Target sequence (thioredoxin): MMAPITGTANIDKVLTEGDVILGFSAPWCGYCRRLRPMVEKLSGEIETPIYGINVDEDEEIAKRYEVETIPTLIYFHEGKPVNRIIGYGNVGYNDLKSFVEKASQ

Starting minibinder, 85 residues: NELKKIIERLRKLAEEGGKQGLRLKNFFKKYPKEVKKIAAEMAREDPALRDKDALAKAMHEVLKENFGVPFPSTFKKMFEEFMNQ

Here is the predicted structure of the unmutated complex.
């Protein structure tokens, strides 16, 4: 299950606690709504935690990681981004799996 | 109101683009004349929108939902690049 997270201090803390995926989205975003069920499925199938960030509430964090389009997921290892996927168009569940597999190698 | 009708035409065009899975740049490429015509009509109807920054901001408010572009500066860069083509 993808857990919501807000606030720079909270986000910085989870980035120090092992591998983590941050999902950047907003309630008004059509592509985000379409991608969400696939992200929830992924979350249930992997050990890496997935946290959801609302860019309207955390603009600074989105800008820090150069998120210009949502939805975007970023895989972090040792507090550093190592892979990202931008979820538009025909992005599907297998693309999400590949994004995680590449980052964890 | 005429501006509201012009904006609604843009909204409907954007919805069509979103159904096709188009990114913002590909939306501009697919409907270049239609988007430019709508932008010109907006500026004609509302003198405040003859300012480039104001026009980009108005366009962003309509287009952000379908294309997932949350930040005005990101949108403005893409829109200005398109309008200069």
């Amino acid at each position: 299950m993808m857990a919501p997270i807000t606030g720079t201090a909270n986000i910085d803390k989870v980035l120090t606690e092992g591998d983590v995926i941050l999902g950047f989205s907003a309630p008004w975003c059509g592509y985000c709504r379409r991608l969400r069920p696939m992200v929830e499925k992924l979350s249930g199938e992997i050990e890496t935690p997935i946290y959801g960030i609302n860019v309207d509430e955390d603009e600074e964090i989105a800008k820090r990681y150069e998120v210009e389009t949502i939805p975007t997921l970023i895989y972090f290892h040792e507090g550093k981004p190592v892979n990202r996927i931008i979820g538009y168009g025909n992005v599907g569940y297998n693309d999400l799996k590949s994004f995680v597999e590449k980052a964890s190698q | 109101n005429e501006l509201k009708k012009i904006i609604e035409r843009l909204r409907k065009l954007a919805e069509e683009g979103g159904k096709q899975g188009l990114r913002l740049k590909n939306f501009f490429k697919k409907y270049p004349k239609e988007v430019k015509k709508i932008a010109a009509e907006m500026a004609r109807e509302d003198p405040a929108l003859r300012d480039k920054d104001a026009l980009a901001k108005a366009m962003h408010e309509v287009l952000k939902e379908n294309f997932g572009v949350p930040f005005p500066s990101t949108f403005k860069k893409m829109f200005e690049e398109f309008m200069n083509q």

The site lay around the target's W28, G30 and Y31, its E68–I70 loop, and nearby V55, E59, A62 and Y88. One binder loop made several of the contacts: G68 formed a backbone-to-backbone hydrogen bond with target I70, P70 rested against target W28, V55 and I70, and F71 met target E59 and A62. A second loop, carrying L22 and R23, reached target Y31 and Y88.

All structures and outcomes here were computed, and none was confirmed by experiment. Each candidate was made from, and compared with, the best design so far, called the template.

## Candidate 1: R23F, K64V

Against the template, R23F with K64V likely lost heavily on binding. Binder R23 had lain against target Y88, and K64 against target W28. The candidate could not be placed reliably on the target, so either substitution may have been responsible.

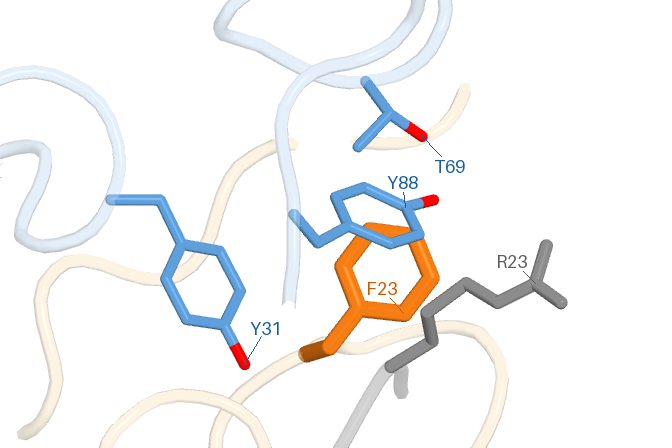
R23F overlaid on the template's pose, with the old side chain gray, the new one orange, and target Y31, T69 and Y88 blue. Each close-up shows one of several predicted models, with close polar atoms joined by dashes; some don't hold up in repeat predictions, and the text doesn't count them.

## Candidate 2: R23N, P70D

Once R23N and P70D were made, the binder was predicted to grip far more loosely, and no dependable complex emerged. Asparagine shortened the side chain beside target Y88. Aspartate put a charge where proline had met target W28, V55 and I70, a nonpolar patch that would probably repay little of the cost of shedding water.

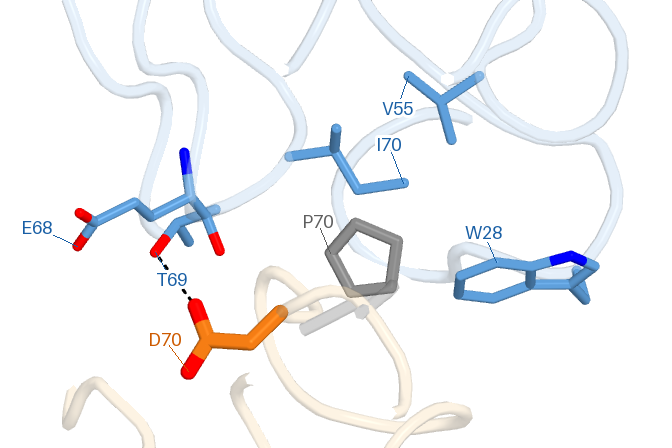
P70D with target W28, V55, E68, T69 and I70.

## Candidate 3: N66R, F67I

For N66R with F67I, the predicted call was greatly reduced binding. Both original residues, in the binder's fourth helix, had only grazed target Y31, with F67 also brushing target T69. Such light contacts did not explain why the binder's placement became uncertain.

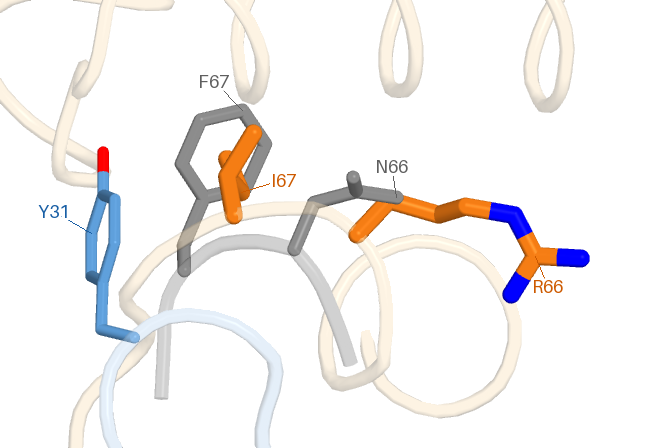
F67I and N66R overlaid on the template's pose beside target Y31.

## Candidate 4: G21F, G68L

G21F with G68L likely fell far behind the template on binding, leaving no trustworthy pose. Binder G21 had skimmed target Y31 and G89, while G68 had bonded to the backbone of target I70. Glycine permits close approaches and unusual backbone angles, which bulky replacements may have prevented in either loop.

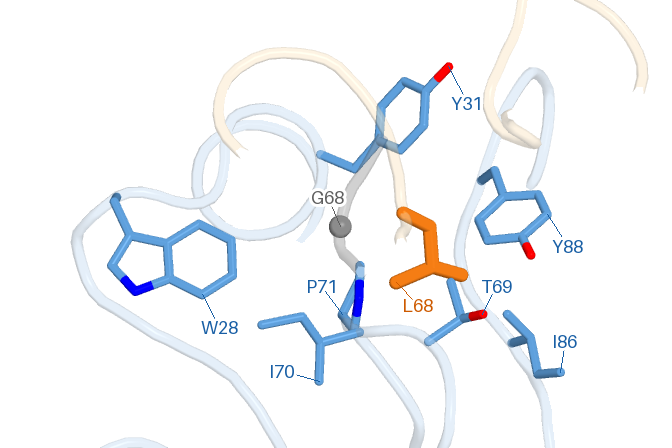
G68L on the template's pose, among target residues including W28, Y31, T69 and I70.

## Candidate 5: F67W, G68N

With F67W and G68N in place, the expected grip was much looser, and the binding geometry was unresolved. Tryptophan enlarged a residue that had hardly reached the target. Asparagine tolerates some glycine-like conformations, but its side chain may still have obstructed the backbone bond to target I70.

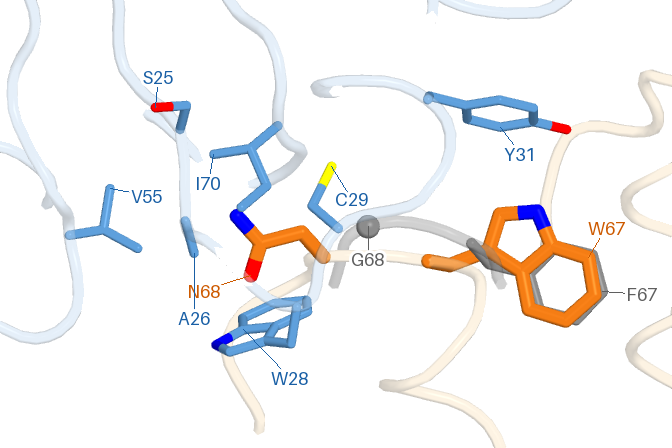
G68N and F67W on the template's pose, near target W28, C29, Y31 and I70.

## Candidate 6: E65Y, P70R

The prediction for E65Y with P70R was sharply reduced binding, without a credible arrangement of the two chains. Binder E65 had bonded to target G30 through its backbone, which tyrosine could in principle also do. Suspicion therefore fell more on the long, charged arginine facing target W28, V55 and I70.

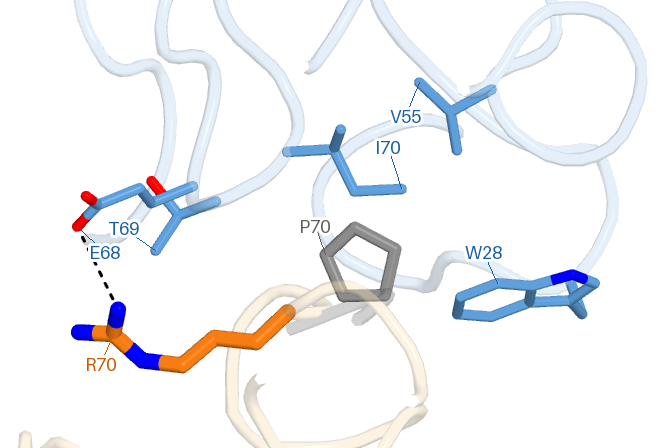
P70R with target W28, V55, E68, T69 and I70.

## Candidate 7: F71K, T74A

Against the template, F71K with T74A likely lost by a wide margin. The mutations removed the ring lying against target E59 and A62 and trimmed the side chain touching target E68. Lost packing was a plausible cause, although the new contacts could not be established.

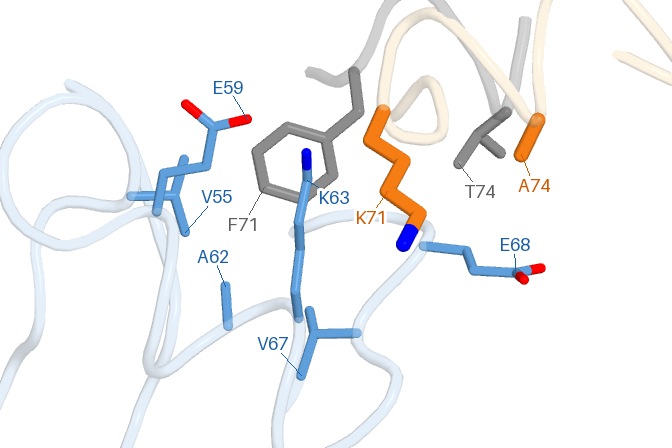
F71K and T74A on the template's pose, near target E59, A62, K63 and E68.

## Candidate 8: V69I, T74V

Once V69I and T74V were made, the binder was predicted to grip far more tightly. Binder V69 had only brushed target W28 and E68, whereas the larger I69 settled against target T69. V74 kept threonine's contact with target E68 while exchanging a hydroxyl for a methyl group. Better nonpolar packing probably helped, though neither mutation was tested alone. This candidate became the template.

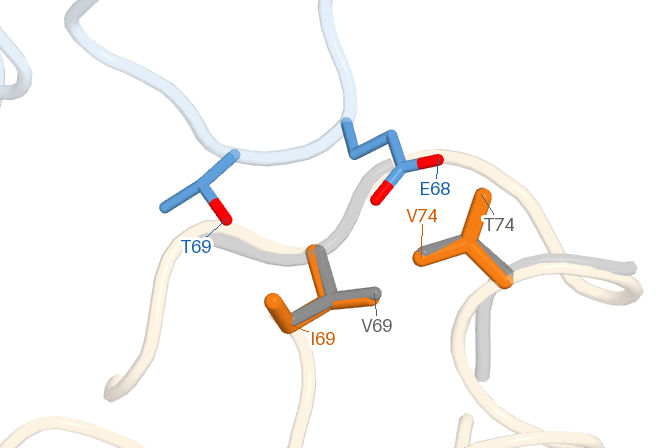
V69I and T74V with target E68 and T69.

## Candidate 9: E65D, F71Y

For E65D with F71Y, the predicted call was reduced binding. D65 kept the backbone bond to target G30 and added contact with target W28, while Y71 still met target E59 and A62. However, binder P70 lost its contact with target I70, suggesting that these conservative changes had shifted the loop.

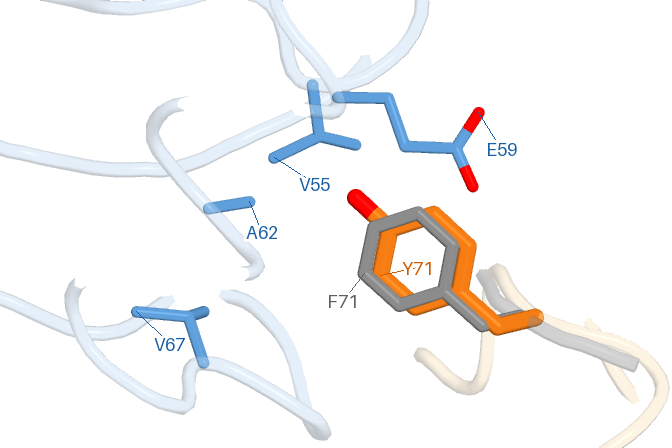
F71Y with target V55, E59, A62 and V67.

## Candidate 10: R23D, G68P

R23D with G68P likely bound far less well than the template, and yielded no reliable pose. Proline lacks an amide hydrogen and restricts the backbone, so it may have disrupted glycine's bond to target I70. Aspartate also reversed the charge beside target Y88, a second possible cost.

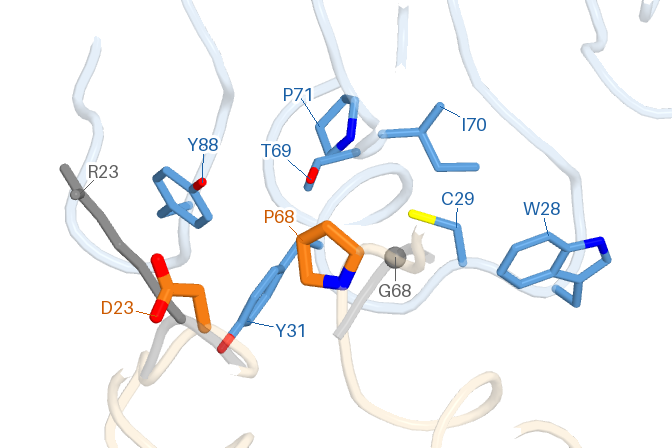
G68P and R23D on the template's pose, near target W28, Y31, I70 and Y88.

## Candidate 11: E65K, P70D

After E65K and P70D, the modelled grip was far looser, with no settled placement. Lysine reversed the charge of the residue bonded to target G30. Aspartate again replaced the proline facing target W28, V55 and I70, adding to the suspicion that this patch disfavored charge.

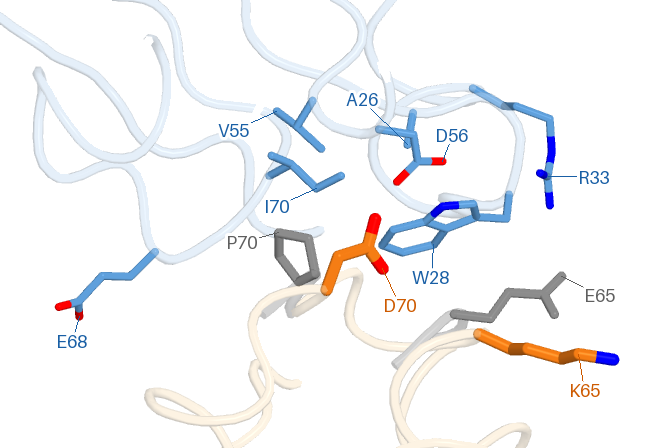
P70D and E65K on the template's pose, near target W28, R33, V55 and I70.

## Candidate 12: P70I, F71Y

P70I with F71Y drew a prediction of reduced binding. The binder's new isoleucine touched target V55, V67, E68 and I70 and made a backbone bond with that E68, but lacked proline's contact with target W28. Y71 moved from target E59 and A62 to target K63 and E68, and hydrogen-bonded to the backbone of target V67. The new interactions apparently did not make up for those surrendered.

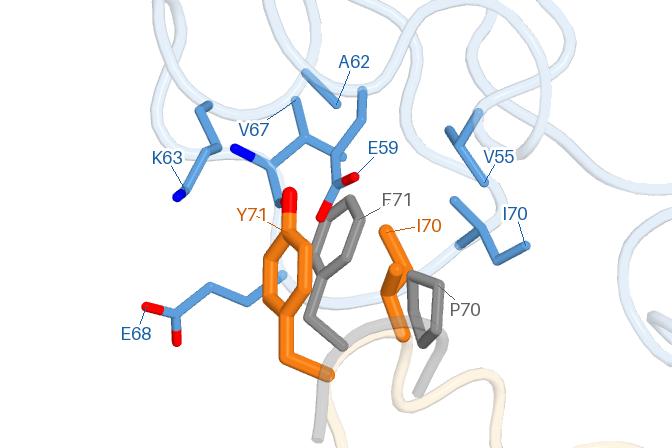
P70I and F71Y with target V55, E59, A62, K63, V67, E68 and I70.

## Candidate 13: G18A, N26E

Against the template, G18A with N26E likely won on binding. In the binder's first helix, G18 had scarcely reached target Y31, and alanine now packed against it. Position 26 had no lasting target contact before or after. Alanine may have filled a small gap or steadied the helix, but an indirect contribution from E26 remained possible. Both mutations were carried forward.

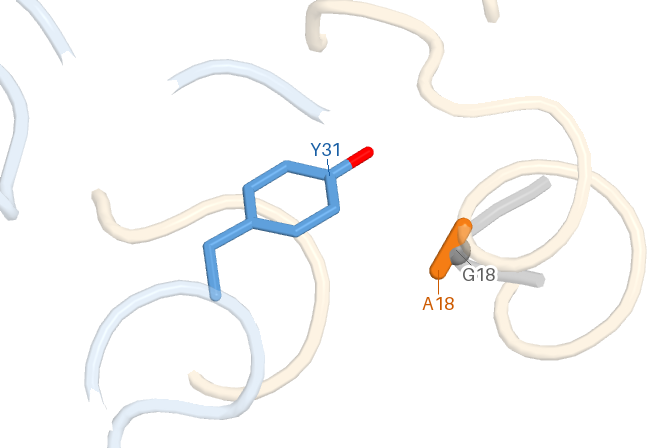
G18A beside target Y31.

## Candidate 14: G21S, R23S

Once G21S and R23S were made, the binder was expected to grip more tightly. G21 had made only glancing contacts with target Y31, Y88 and G89. S21 sat against target G89 and N90 and hydrogen-bonded to the latter's backbone, a role suited to a small hydroxyl side chain. S23 still touched target Y88, so that contact did not require arginine. The pair entered the template together.

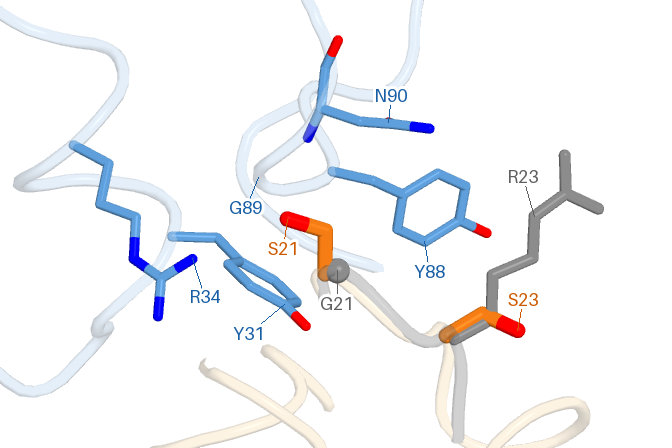
G21S and R23S with target Y31, R34, Y88, G89 and N90.

## Candidate 15: A18V, S21L

For A18V with S21L, the predicted call was weaker binding. In the current template, the backbone of A18 hydrogen-bonded to target R34, whereas V18 leaned on target Y31 instead. L21 stayed against target G89 and N90 but had no hydroxyl to keep serine's bond. Either missing hydrogen bond could have mattered.

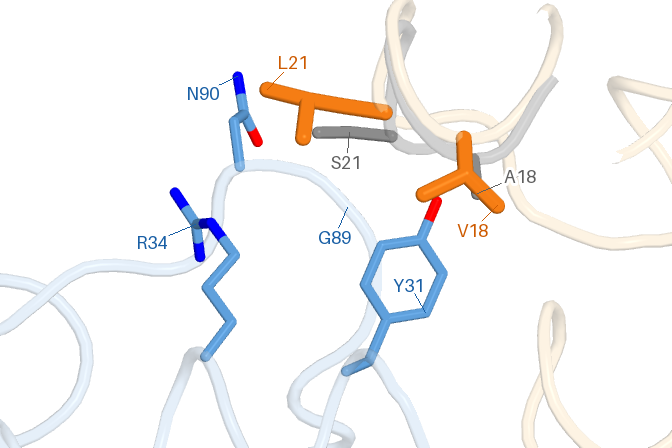
S21L and A18V with target Y31, R34, G89 and N90.

## Candidate 16: S23D, N66Q

Compared with the template, S23D with N66Q likely lost heavily on binding. D23 still lay against target Y88, and Q66 grazed target Y31 as asparagine had. The contacts offered no explanation for so large a drop.

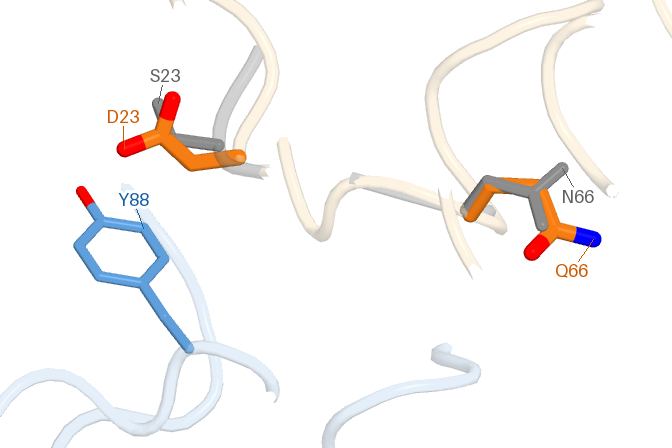
S23D and N66Q, shown with target Y88.

## Candidate 17: S21G, P70D

With S21G and P70D made, the predicted grip loosened greatly, and the complex could not be modelled with confidence. Glycine removed the hydroxyl that had bonded to target N90. Since earlier templates had docked with G21, the aspartate facing target W28, V55 and I70 seemed the likelier main cause.

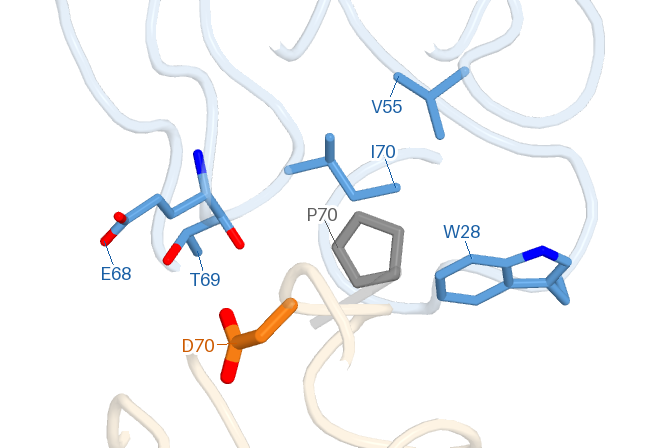
P70D on the template's pose, with target W28, V55, E68, T69 and I70.

## Candidate 18: A18W, K64L

The computed call on A18W with K64L was much weaker binding. W18 kept the backbone bond to target R34 and spread across target G30, Y31 and R34, while L64 preserved the contact with target W28. Meanwhile, binder S21 stopped packing against target N90. The bulky ring may have displaced the neighboring loop, though losing lysine could also have hurt.

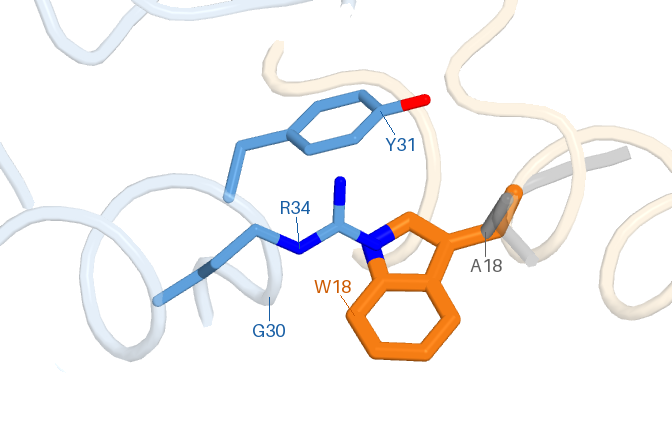
A18W with target G30, Y31 and R34.

## Candidate 19: P70E, V74Y

Against the template, P70E with V74Y likely lost a great deal of binding, and no convincing pose remained. Glutamate brought charge to the position facing target W28, V55 and I70, probably with the same penalty as aspartate. Tyrosine may also have been too large for valine's place beside target E68.

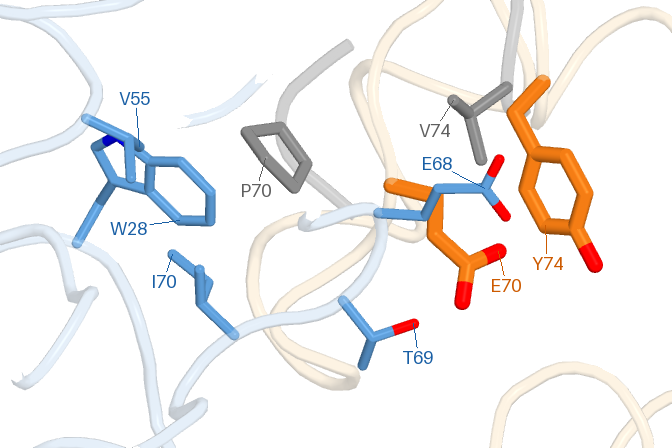
P70E and V74Y on the template's pose, with target W28, V55, E68, T69 and I70.

## Final design

Candidate 14 was the best overall, carrying G18A, G21S, R23S, N26E, V69I and T74V. It was predicted to bind far better than the starting design, and its interface was modelled with confidence.

Final sequence: NELKKIIERLRKLAEEGAKQSLSLKEFFKKYPKEVKKIAAEMAREDPALRDKDALAKAMHEVLKENFGIPFPSVFKKMFEEFMNQ

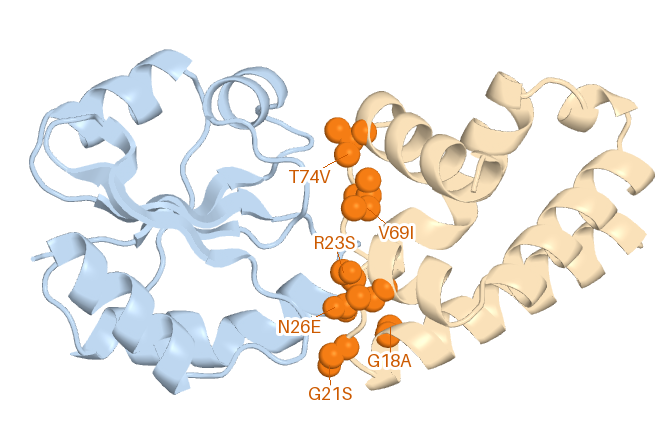
The whole final complex, with the target pale blue, the binder pale orange, and side chains that differ from the start as orange spheres.

## What the predictions favored

Because mutations came in pairs, preferences at single positions were inferred. In the binder's main contact loop, the predictions favored G68 for backbone bonding to target I70, proline at 70 against target W28, V55 and I70, and phenylalanine at 71 against target E59 and A62. Branched nonpolar residues, I69 and V74, together suited target T69 and E68. Nearby, binder K64 and E65 were best retained against target W28, with E65 also bonding to the backbone of target G30.

On the other side of the interface, the predictions favored small binder residues: alanine at 18 near target Y31 and R34, serine at 21 bonding to target N90, and serine at 23 against target Y88. Between the serines, the backbone of L22 held target Y31.

The changes to avoid in the binder, on this computed evidence, were charge at 70, replacement of G68, tyrosine or lysine at 71, larger side chains at 18 or 21, and aspartate at 23. The predictions favored modest additions of packing and hydrogen bonding that left the existing loop contacts intact.